The target is a bacterial toxin of the BrnT family: MEIEFDPAKNERNIAERGISFDQASQFDFSTARIVEDTRHNYPERRFQALGLLADRLYMLVFAPIAGGIRVISLRKANKREVRRYEQTP

The starting antibody Fv, with each chain numbered sequentially, is: VH: QVQLVQSGAEVKKPGSSVKVSCKASGYDFSKYAHSWVRQAPGQGLEYLGIIIPQFNIKNYNEKFKGRVTITADKSTSTAYMELSSLRSEDTAVYYCARDALFKDSSNWDIDVWGQGTMVTVSS VL: DVVMTQSPLSLPVTLGQPASISCRSSQSLVNSRGTNNLYWFQQRPGQSPRRLIYEASNRASGVPDRFSGSGSGTDFTLKISRVEAEDVGVYYCMQNLQSSITFGQGTKLEIK

A model of the two together, with the target as the first chain:
Amino acid sequence: MEIEFDPAKNERNIAERGISFDQASQFDFSTARIVEDTRHNYPERRFQALGLLADRLYMLVFAPIAGGIRVISLRKANKREVRRYEQTP
Amino acid sequence: QVQLVQSGAEVKKPGSSVKVSCKASGYDFSKYAHSWVRQAPGQGLEYLGIIIPQFNIKNYNEKFKGRVTITADKSTSTAYMELSSLRSEDTAVYYCARDALFKDSSNWDIDVWGQGTMVTVSS
Amino acid sequence: DVVMTQSPLSLPVTLGQPASISCRSSQSLVNSRGTNNLYWFQQRPGQSPRRLIYEASNRASGVPDRFSGSGSGTDFTLKISRVEAEDVGVYYCMQNLQSSITFGQGTKLEIK
Repeated sequence: MEIEFDPAKNERNIAERGISFDQASQFDFSTARIVEDTRHNYPERRFQALGLLADRLYMLVFAPIAGGIRVISLRKANKREVRRYEQTP
Repeated sequence: QVQLVQSGAEVKKPGSSVKVSCKASGYDFSKYAHSWVRQAPGQGLEYLGIIIPQFNIKNYNEKFKGRVTITADKSTSTAYMELSSLRSEDTAVYYCARDALFKDSSNWDIDVWGQGTMVTVSS
Repeated sequence: DVVMTQSPLSLPVTLGQPASISCRSSQSLVNSRGTNNLYWFQQRPGQSPRRLIYEASNRASGVPDRFSGSGSGTDFTLKISRVEAEDVGVYYCMQNLQSSITFGQGTKLEIK
């Protein structure tokens, strides 16, 4: 899977959160809960994925591209998001 | 050489379900999105939903949310659409289509269509 | 949902003459990148639809140059510079901005 991102955004995320956007290559989409992000008029369609990365729950915001994704943001899930992921539909 | 071949016509009773298959060939199925669109006799095109198998992303037309289920089998390069609680107004030709959405990172669009599957709902 | 309105719904045209089809959306189809998320499809009698124009003005591969698209925001036009017999069919506009895809009602082009 190809991973694209803004290098400056990635550098900030590493500095502030210790998380590289390159790690998104290991994100488990098969068990993720994904919704389209329609909060703003974005330059492309975006999705919010709540799913596992190295056995921990993350929030990944991304846009699909040919061969992979463009990462918009990647962070550990907060407590509310963890509860929502574990909640029965 | 790029092809989408759909399952055959079906006649269904109201209240039942139908599952239409769409087998892809000539391209890497898992790297494309697949959309479902229907057309009632003498009517226009109506979008049902889309699947992006690589990310297990599904998006449905809200009109059909709760009645439509779209799935894909990467191992057989086949997309499926199931419509439940059928009514007479669901009588239509159902198309699957490949979406060329990854030619440009800003959008997705439909470029290749299957031959269509006629679904007739009558008592 | 974004409502797509086409006009005319029926378009009789003399062979060799130009044709023009309008498509209007209930909201702007321009994303923040400046891309118009508007697409045109052709459906010949008895056939599946095929893509003609993507992103308002770009011809798809294999589409003759007599077809052109124009417009921005909420108002779009498909033009055929000289109608040929093979152009008979129904033409649809489609939006794909963010939410559910929607189509116009279709414009039936016929040779008179």

Every structure and binding outcome described here comes from prediction, and none from measurement.

The first variant carries serine in place of heavy Trp108 and alanine in place of light Arg33, and its predicted affinity is essentially unchanged. Serine gives up the tryptophan's packing against target Arg45 and Phe47, while alanine still reaches target Pro43. Neither large side chain seems essential here, and the starting design remains the incumbent.

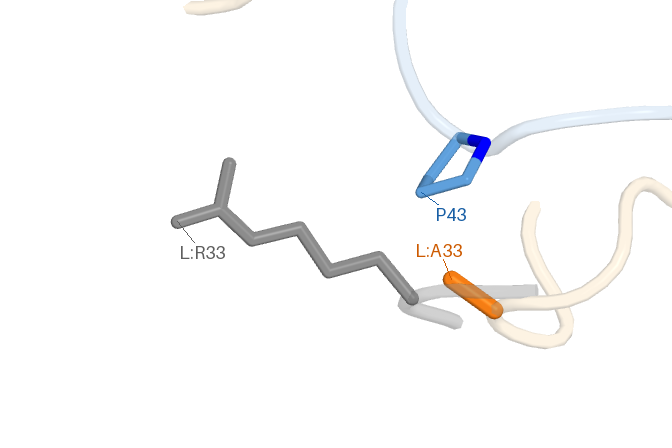
Alanine in place of light Arg33 beside target Pro43, with the old side chain gray, the new one orange and the target blue. In every panel, a dashed line is a polar contact in that particular model; the text goes by what most predictions agree on, which may be fewer bonds.

With tyrosine in place of heavy Phe55 and arginine in place of heavy Ser106, the modelled interaction is about as strong, so the incumbent stays. Tyrosine keeps the ring's hydrophobic contacts and adds hydrogen bonds to the backbone of target Ile65 and Gly68. Arginine forms a salt bridge with target Glu44 but approaches target Arg70, whose like charge may offset the benefit.

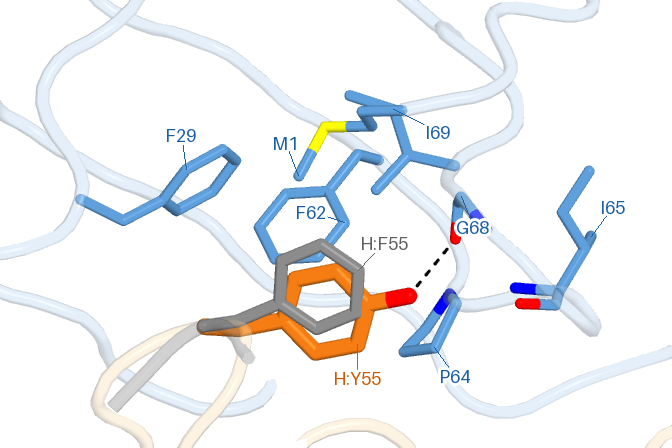
Tyrosine in place of heavy Phe55, among target Met1, Phe29, Phe62, Pro64, Ile65, Gly68 and Ile69.

Valine in place of heavy Phe102 and leucine in place of light Ser32 bring a predicted gain, and both are carried forward. The serine hydrogen-bonds to the backbone of target Asn41, whereas leucine lies along target Asn41, Tyr42 and Pro43. Valine abandons the phenylalanine's contacts with target Pro64 through Ala66, but heavy Leu101, Ser105 and Ser106 pick up new ones. Either the added packing or a resettled CDR-H3 could be responsible.

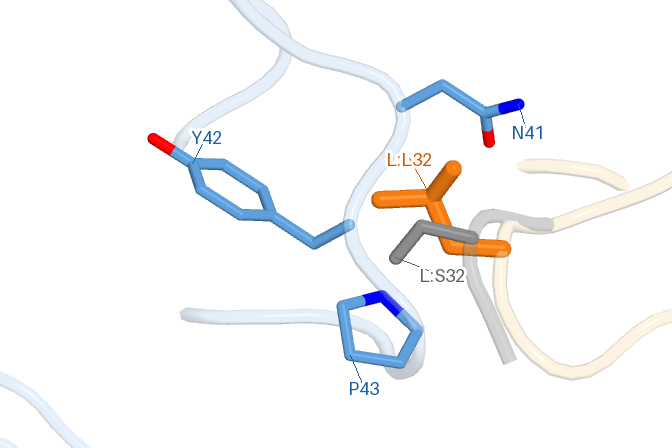
Leucine in place of light Ser32, with target Asn41, Tyr42 and Pro43.

A variant with glycine in place of both heavy Leu101 and light Ser99 underperforms in silico and is dropped. The light-chain glycine preserves the backbone hydrogen bond to target Glu36. The heavy-chain glycine loses the leucine's packing on target Pro64 and Ile65, and neighbouring CDR-H3 hydrogen bonds disappear, making it the likelier cause.

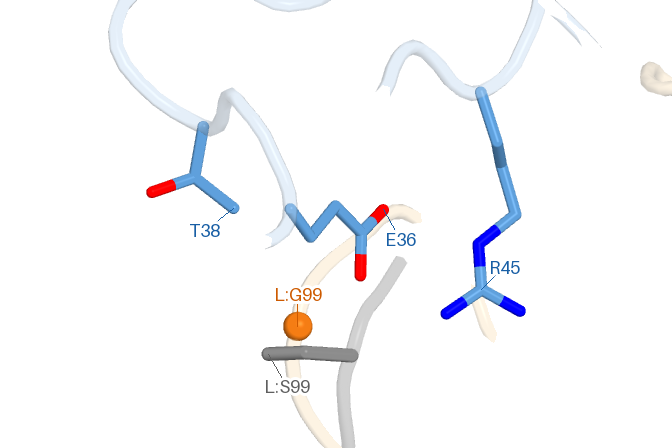
Glycine in place of light Ser99, near target Glu36, Thr38 and Arg45.

Predicted affinity with arginine in place of light Asn96 and glycine in place of light Ser99 is far lower. The variant cannot be placed reliably, so its contacts are unknown. In the incumbent, the asparagine grazes target Arg45, where a long cationic side chain might bring crowding and repulsion.

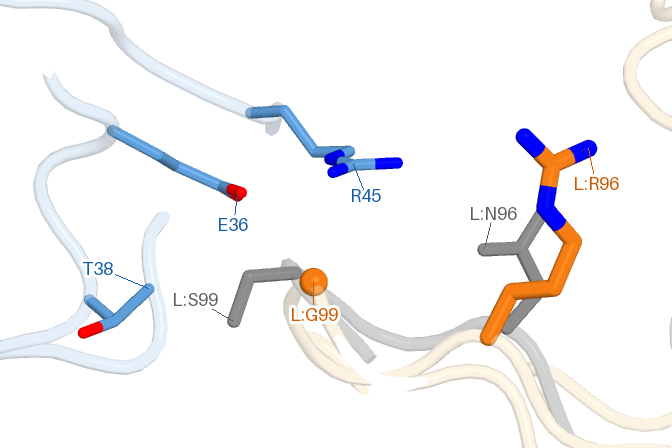
Arginine in place of light Asn96 and glycine in place of light Ser99, overlaid on the incumbent's pose with target Glu36, Thr38 and Arg45.

Phenylalanine in place of light Arg33, on its own, causes a large predicted loss. The arginine rests on target Pro43, but no dependable binding geometry emerges for the variant. Since alanine is tolerated in the first variant, a rigid, bulky ring seems a likelier problem than the missing charge.

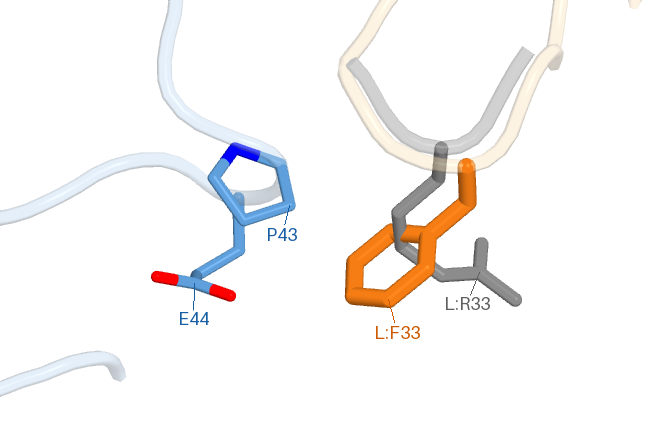
Phenylalanine in place of light Arg33, overlaid on the incumbent's pose with target Pro43 and Glu44.

Glutamine in place of heavy Phe55, with aspartate in place of light Leu32, roughly matches the incumbent in silico and is not retained. Glutamine loses target Met1 and Pro64, keeps target Phe29, Phe62 and Ile69, and hydrogen-bonds to the backbone of target Gly68. Aspartate's packing shrinks to target Asn41, with which it shares a backbone hydrogen bond. Polar contacts may compensate for the lost hydrophobic surface.

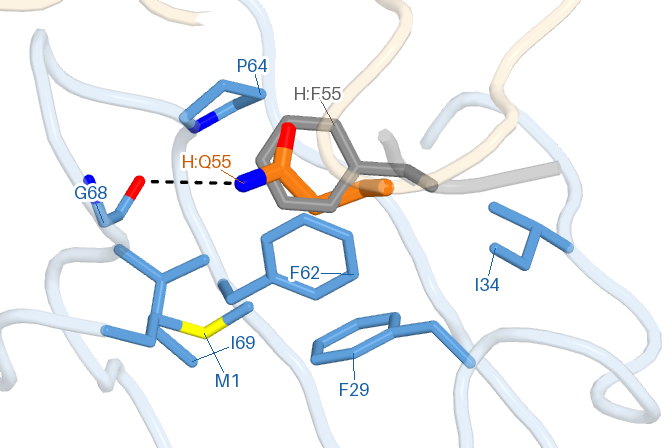
Glutamine in place of heavy Phe55, among target Met1, Phe29, Ile34, Phe62, Pro64, Gly68 and Ile69.

Glycine in place of heavy Ala33 makes the modelled interaction stronger, and this variant becomes the incumbent. Neither residue makes lasting contact with the target from this CDR-H1 position, and heavy Ser105 and Ser106 actually lose interactions. The contacts do not explain the result.

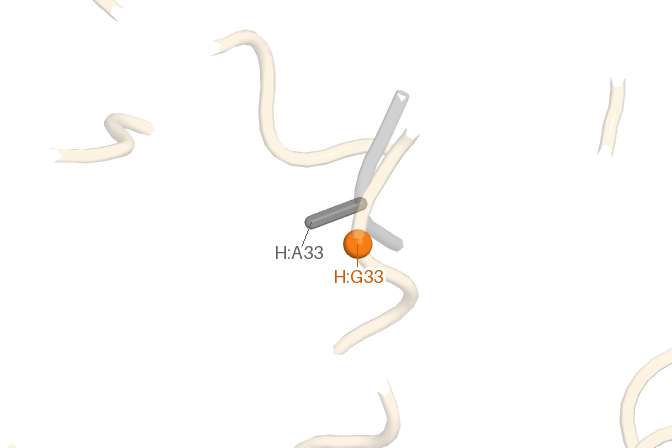
Glycine in place of heavy Ala33, with no target residue near enough to draw.

Combining valine in place of heavy Phe55 with tryptophan in place of light Ser99 gives a large predicted loss and no trustworthy pose. Valine may be too short to span the target's hydrophobic patch around Phe29 and Phe62, or tryptophan too large to fit near target Glu36.

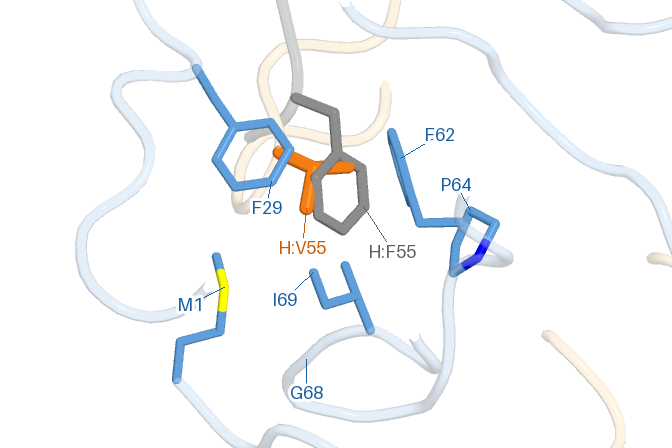
Valine in place of heavy Phe55, with target Met1, Phe29, Phe62, Pro64, Gly68 and Ile69.

Threonine in place of light Leu32 leaves predicted affinity about level, and leucine is kept. Threonine still touches target Asn41 and Tyr42, and trades contact with target Pro43 for a hydrogen bond to the Tyr42 backbone, apparently an even exchange.

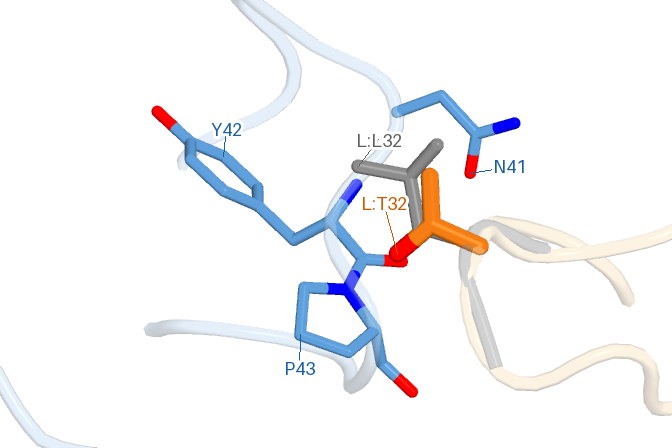
Threonine in place of light Leu32, with target Asn41, Tyr42 and Pro43.

With methionine in place of heavy Phe55 and leucine in place of light Asn31, the modelled interaction gets much weaker. Methionine keeps the ring's partners except target Met1. The new leucine only brushes target Pro43, while light Val30 and Leu32 let go of target Asn41, and the latter of target Tyr42 too. This suggests a disturbed CDR-L1, although neither mutation is tested alone.

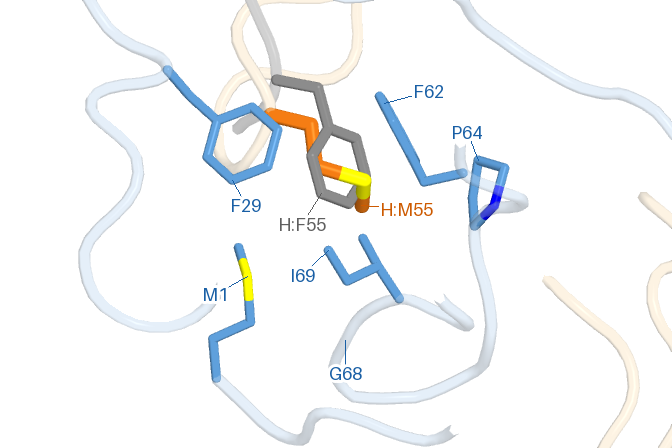
Methionine in place of heavy Phe55, with target Met1, Phe29, Phe62, Pro64, Gly68 and Ile69.

Isoleucine in place of heavy Gln54 and asparagine in place of heavy Ser106 yield a large predicted gain, and both enter the incumbent. Isoleucine packs against target Met1, which glutamine scarcely reaches. Asparagine exchanges the serine's hydrogen bond to the target Pro64 backbone for bonds to target Glu44 and the Ala66 backbone, and adds packing on target Ile65. Its amide, both donor and acceptor, seems suited to bridging these two loops, though either mutation may contribute.

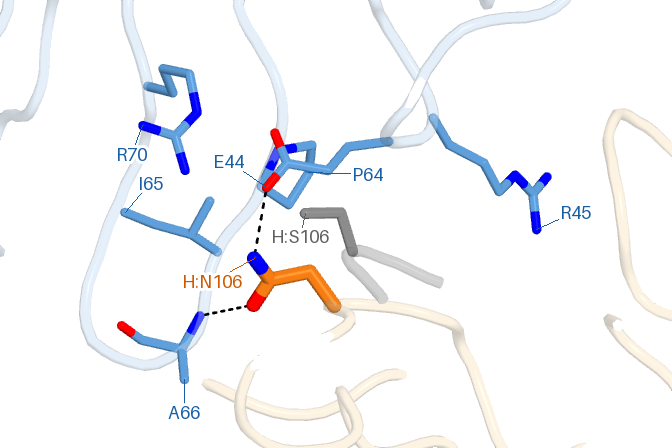
Asparagine in place of heavy Ser106, among target Glu44, Arg45, Pro64, Ile65, Ala66 and Arg70.

A variant with glutamate in place of heavy Asn106 and leucine in place of light Arg33 underperforms severely in silico, and its placement is uncertain. Both original residues engage target Glu44, the asparagine by a hydrogen bond and the arginine by a salt bridge. Removing the positive charge and adding a negative one plausibly turns attraction into repulsion.

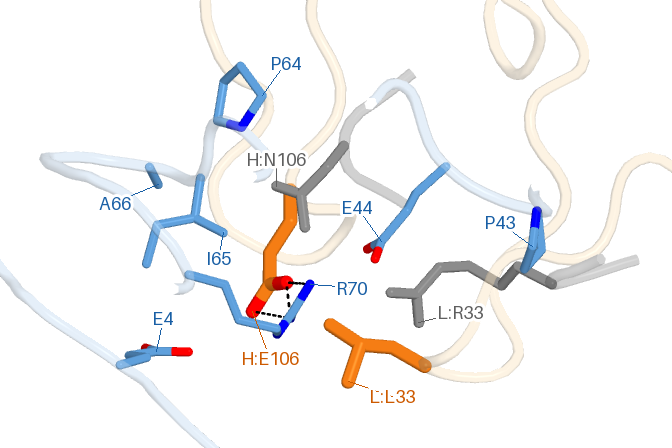
Glutamate in place of heavy Asn106 and leucine in place of light Arg33, with target residues including Pro43, Glu44, Ala66 and Arg70.

Aspartate in place of heavy Asn56 sharply lowers predicted affinity. Asparagine hydrogen-bonds to the backbone of target Ser30, whereas aspartate only skims target Phe29 and Ser30. A carboxylate cannot stand in for an amide as a donor, which probably matters here. Heavy Asn106 also loses its hydrogen bonds, and new ones from CDR-L3 apparently fail to compensate.

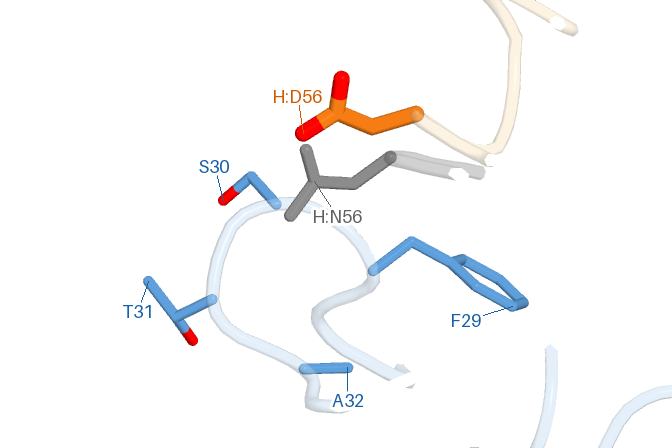
Aspartate in place of heavy Asn56, beside target Phe29, Ser30, Thr31 and Ala32.

Lysine in place of heavy Asn106, together with alanine in place of heavy Trp108, makes the modelled interaction far weaker. Neither new residue holds the target steadily, so the bridge between target Glu44 and Ala66 goes, as does the tryptophan's packing on target Pro64. The first variant tolerates losing this tryptophan, which tentatively implicates the lysine, although the backgrounds differ.

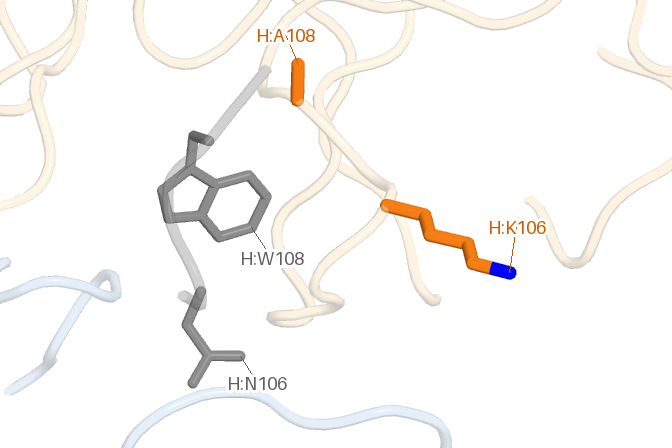
Lysine in place of heavy Asn106 and alanine in place of heavy Trp108, with the incumbent overlaid on the new pose and no target residue near enough to draw.

For glutamate in place of heavy Leu101 and asparagine in place of light Gln98, the result is a large predicted loss, with no reliable pose. Glutamate would put a charge where leucine meets the nonpolar target Pro64 and Ile65. Asparagine may be too short to reproduce the glutamine's packing on target Thr38 and hydrogen bond to the target His40 backbone.

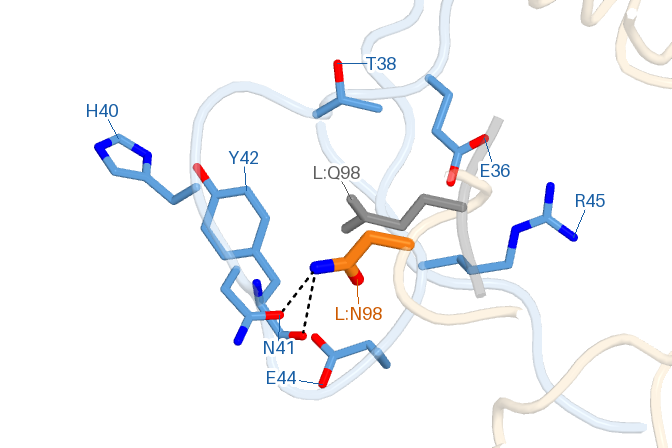
Asparagine in place of light Gln98, with target residues including Thr38, His40 and Asn41.

The best design overall therefore has glycine in place of heavy Ala33, isoleucine in place of heavy Gln54, valine in place of heavy Phe102, asparagine in place of heavy Ser106 and leucine in place of light Ser32. Its interface is confidently modelled, and it far outperforms the start in silico.

Its sequence is: VH: QVQLVQSGAEVKKPGSSVKVSCKASGYDFSKYGHSWVRQAPGQGLEYLGIIIPIFNIKNYNEKFKGRVTITADKSTSTAYMELSSLRSEDTAVYYCARDALVKDSNNWDIDVWGQGTMVTVSS VL: DVVMTQSPLSLPVTLGQPASISCRSSQSLVNLRGTNNLYWFQQRPGQSPRRLIYEASNRASGVPDRFSGSGSGTDFTLKISRVEAEDVGVYYCMQNLQSSITFGQGTKLEIK

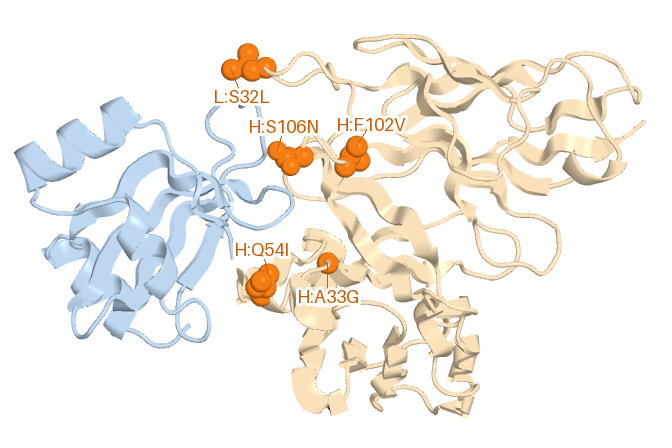
The whole final complex, with the target pale blue, the binder pale orange and the side chains that differ from the start as orange spheres.

Against this target, the predictions favor hydrophobic side chains at heavy 54, 55 and 57, covering target Met1, Phe29, Ile34, Phe47, Phe62, Pro64 and Ile69, and leucine at heavy 101 against target Pro64 and Ile65. Heavy 55 also appears to accept tyrosine or glutamine, each adding hydrogen bonding to the target backbone. Neutral amides are preferred at heavy 56, facing target Ser30, and at heavy 106, between target Glu44 and Ala66. Glycine is favored at heavy 33, for no evident reason.

The light chain holds the target loop from Glu36 to Arg45, with leucine or threonine at light 32, arginine at light 33, and hydrogen bonds from light Asn31, Asn96, Gln98 and the backbones of light Val30 and Ser99. The predictions argue most directly against aspartate at heavy 56 and phenylalanine at light 33. Paired mutations also caution against glycine or glutamate at heavy 101, glutamate or lysine at heavy 106, valine or methionine at heavy 55, and replacing those light-chain amides.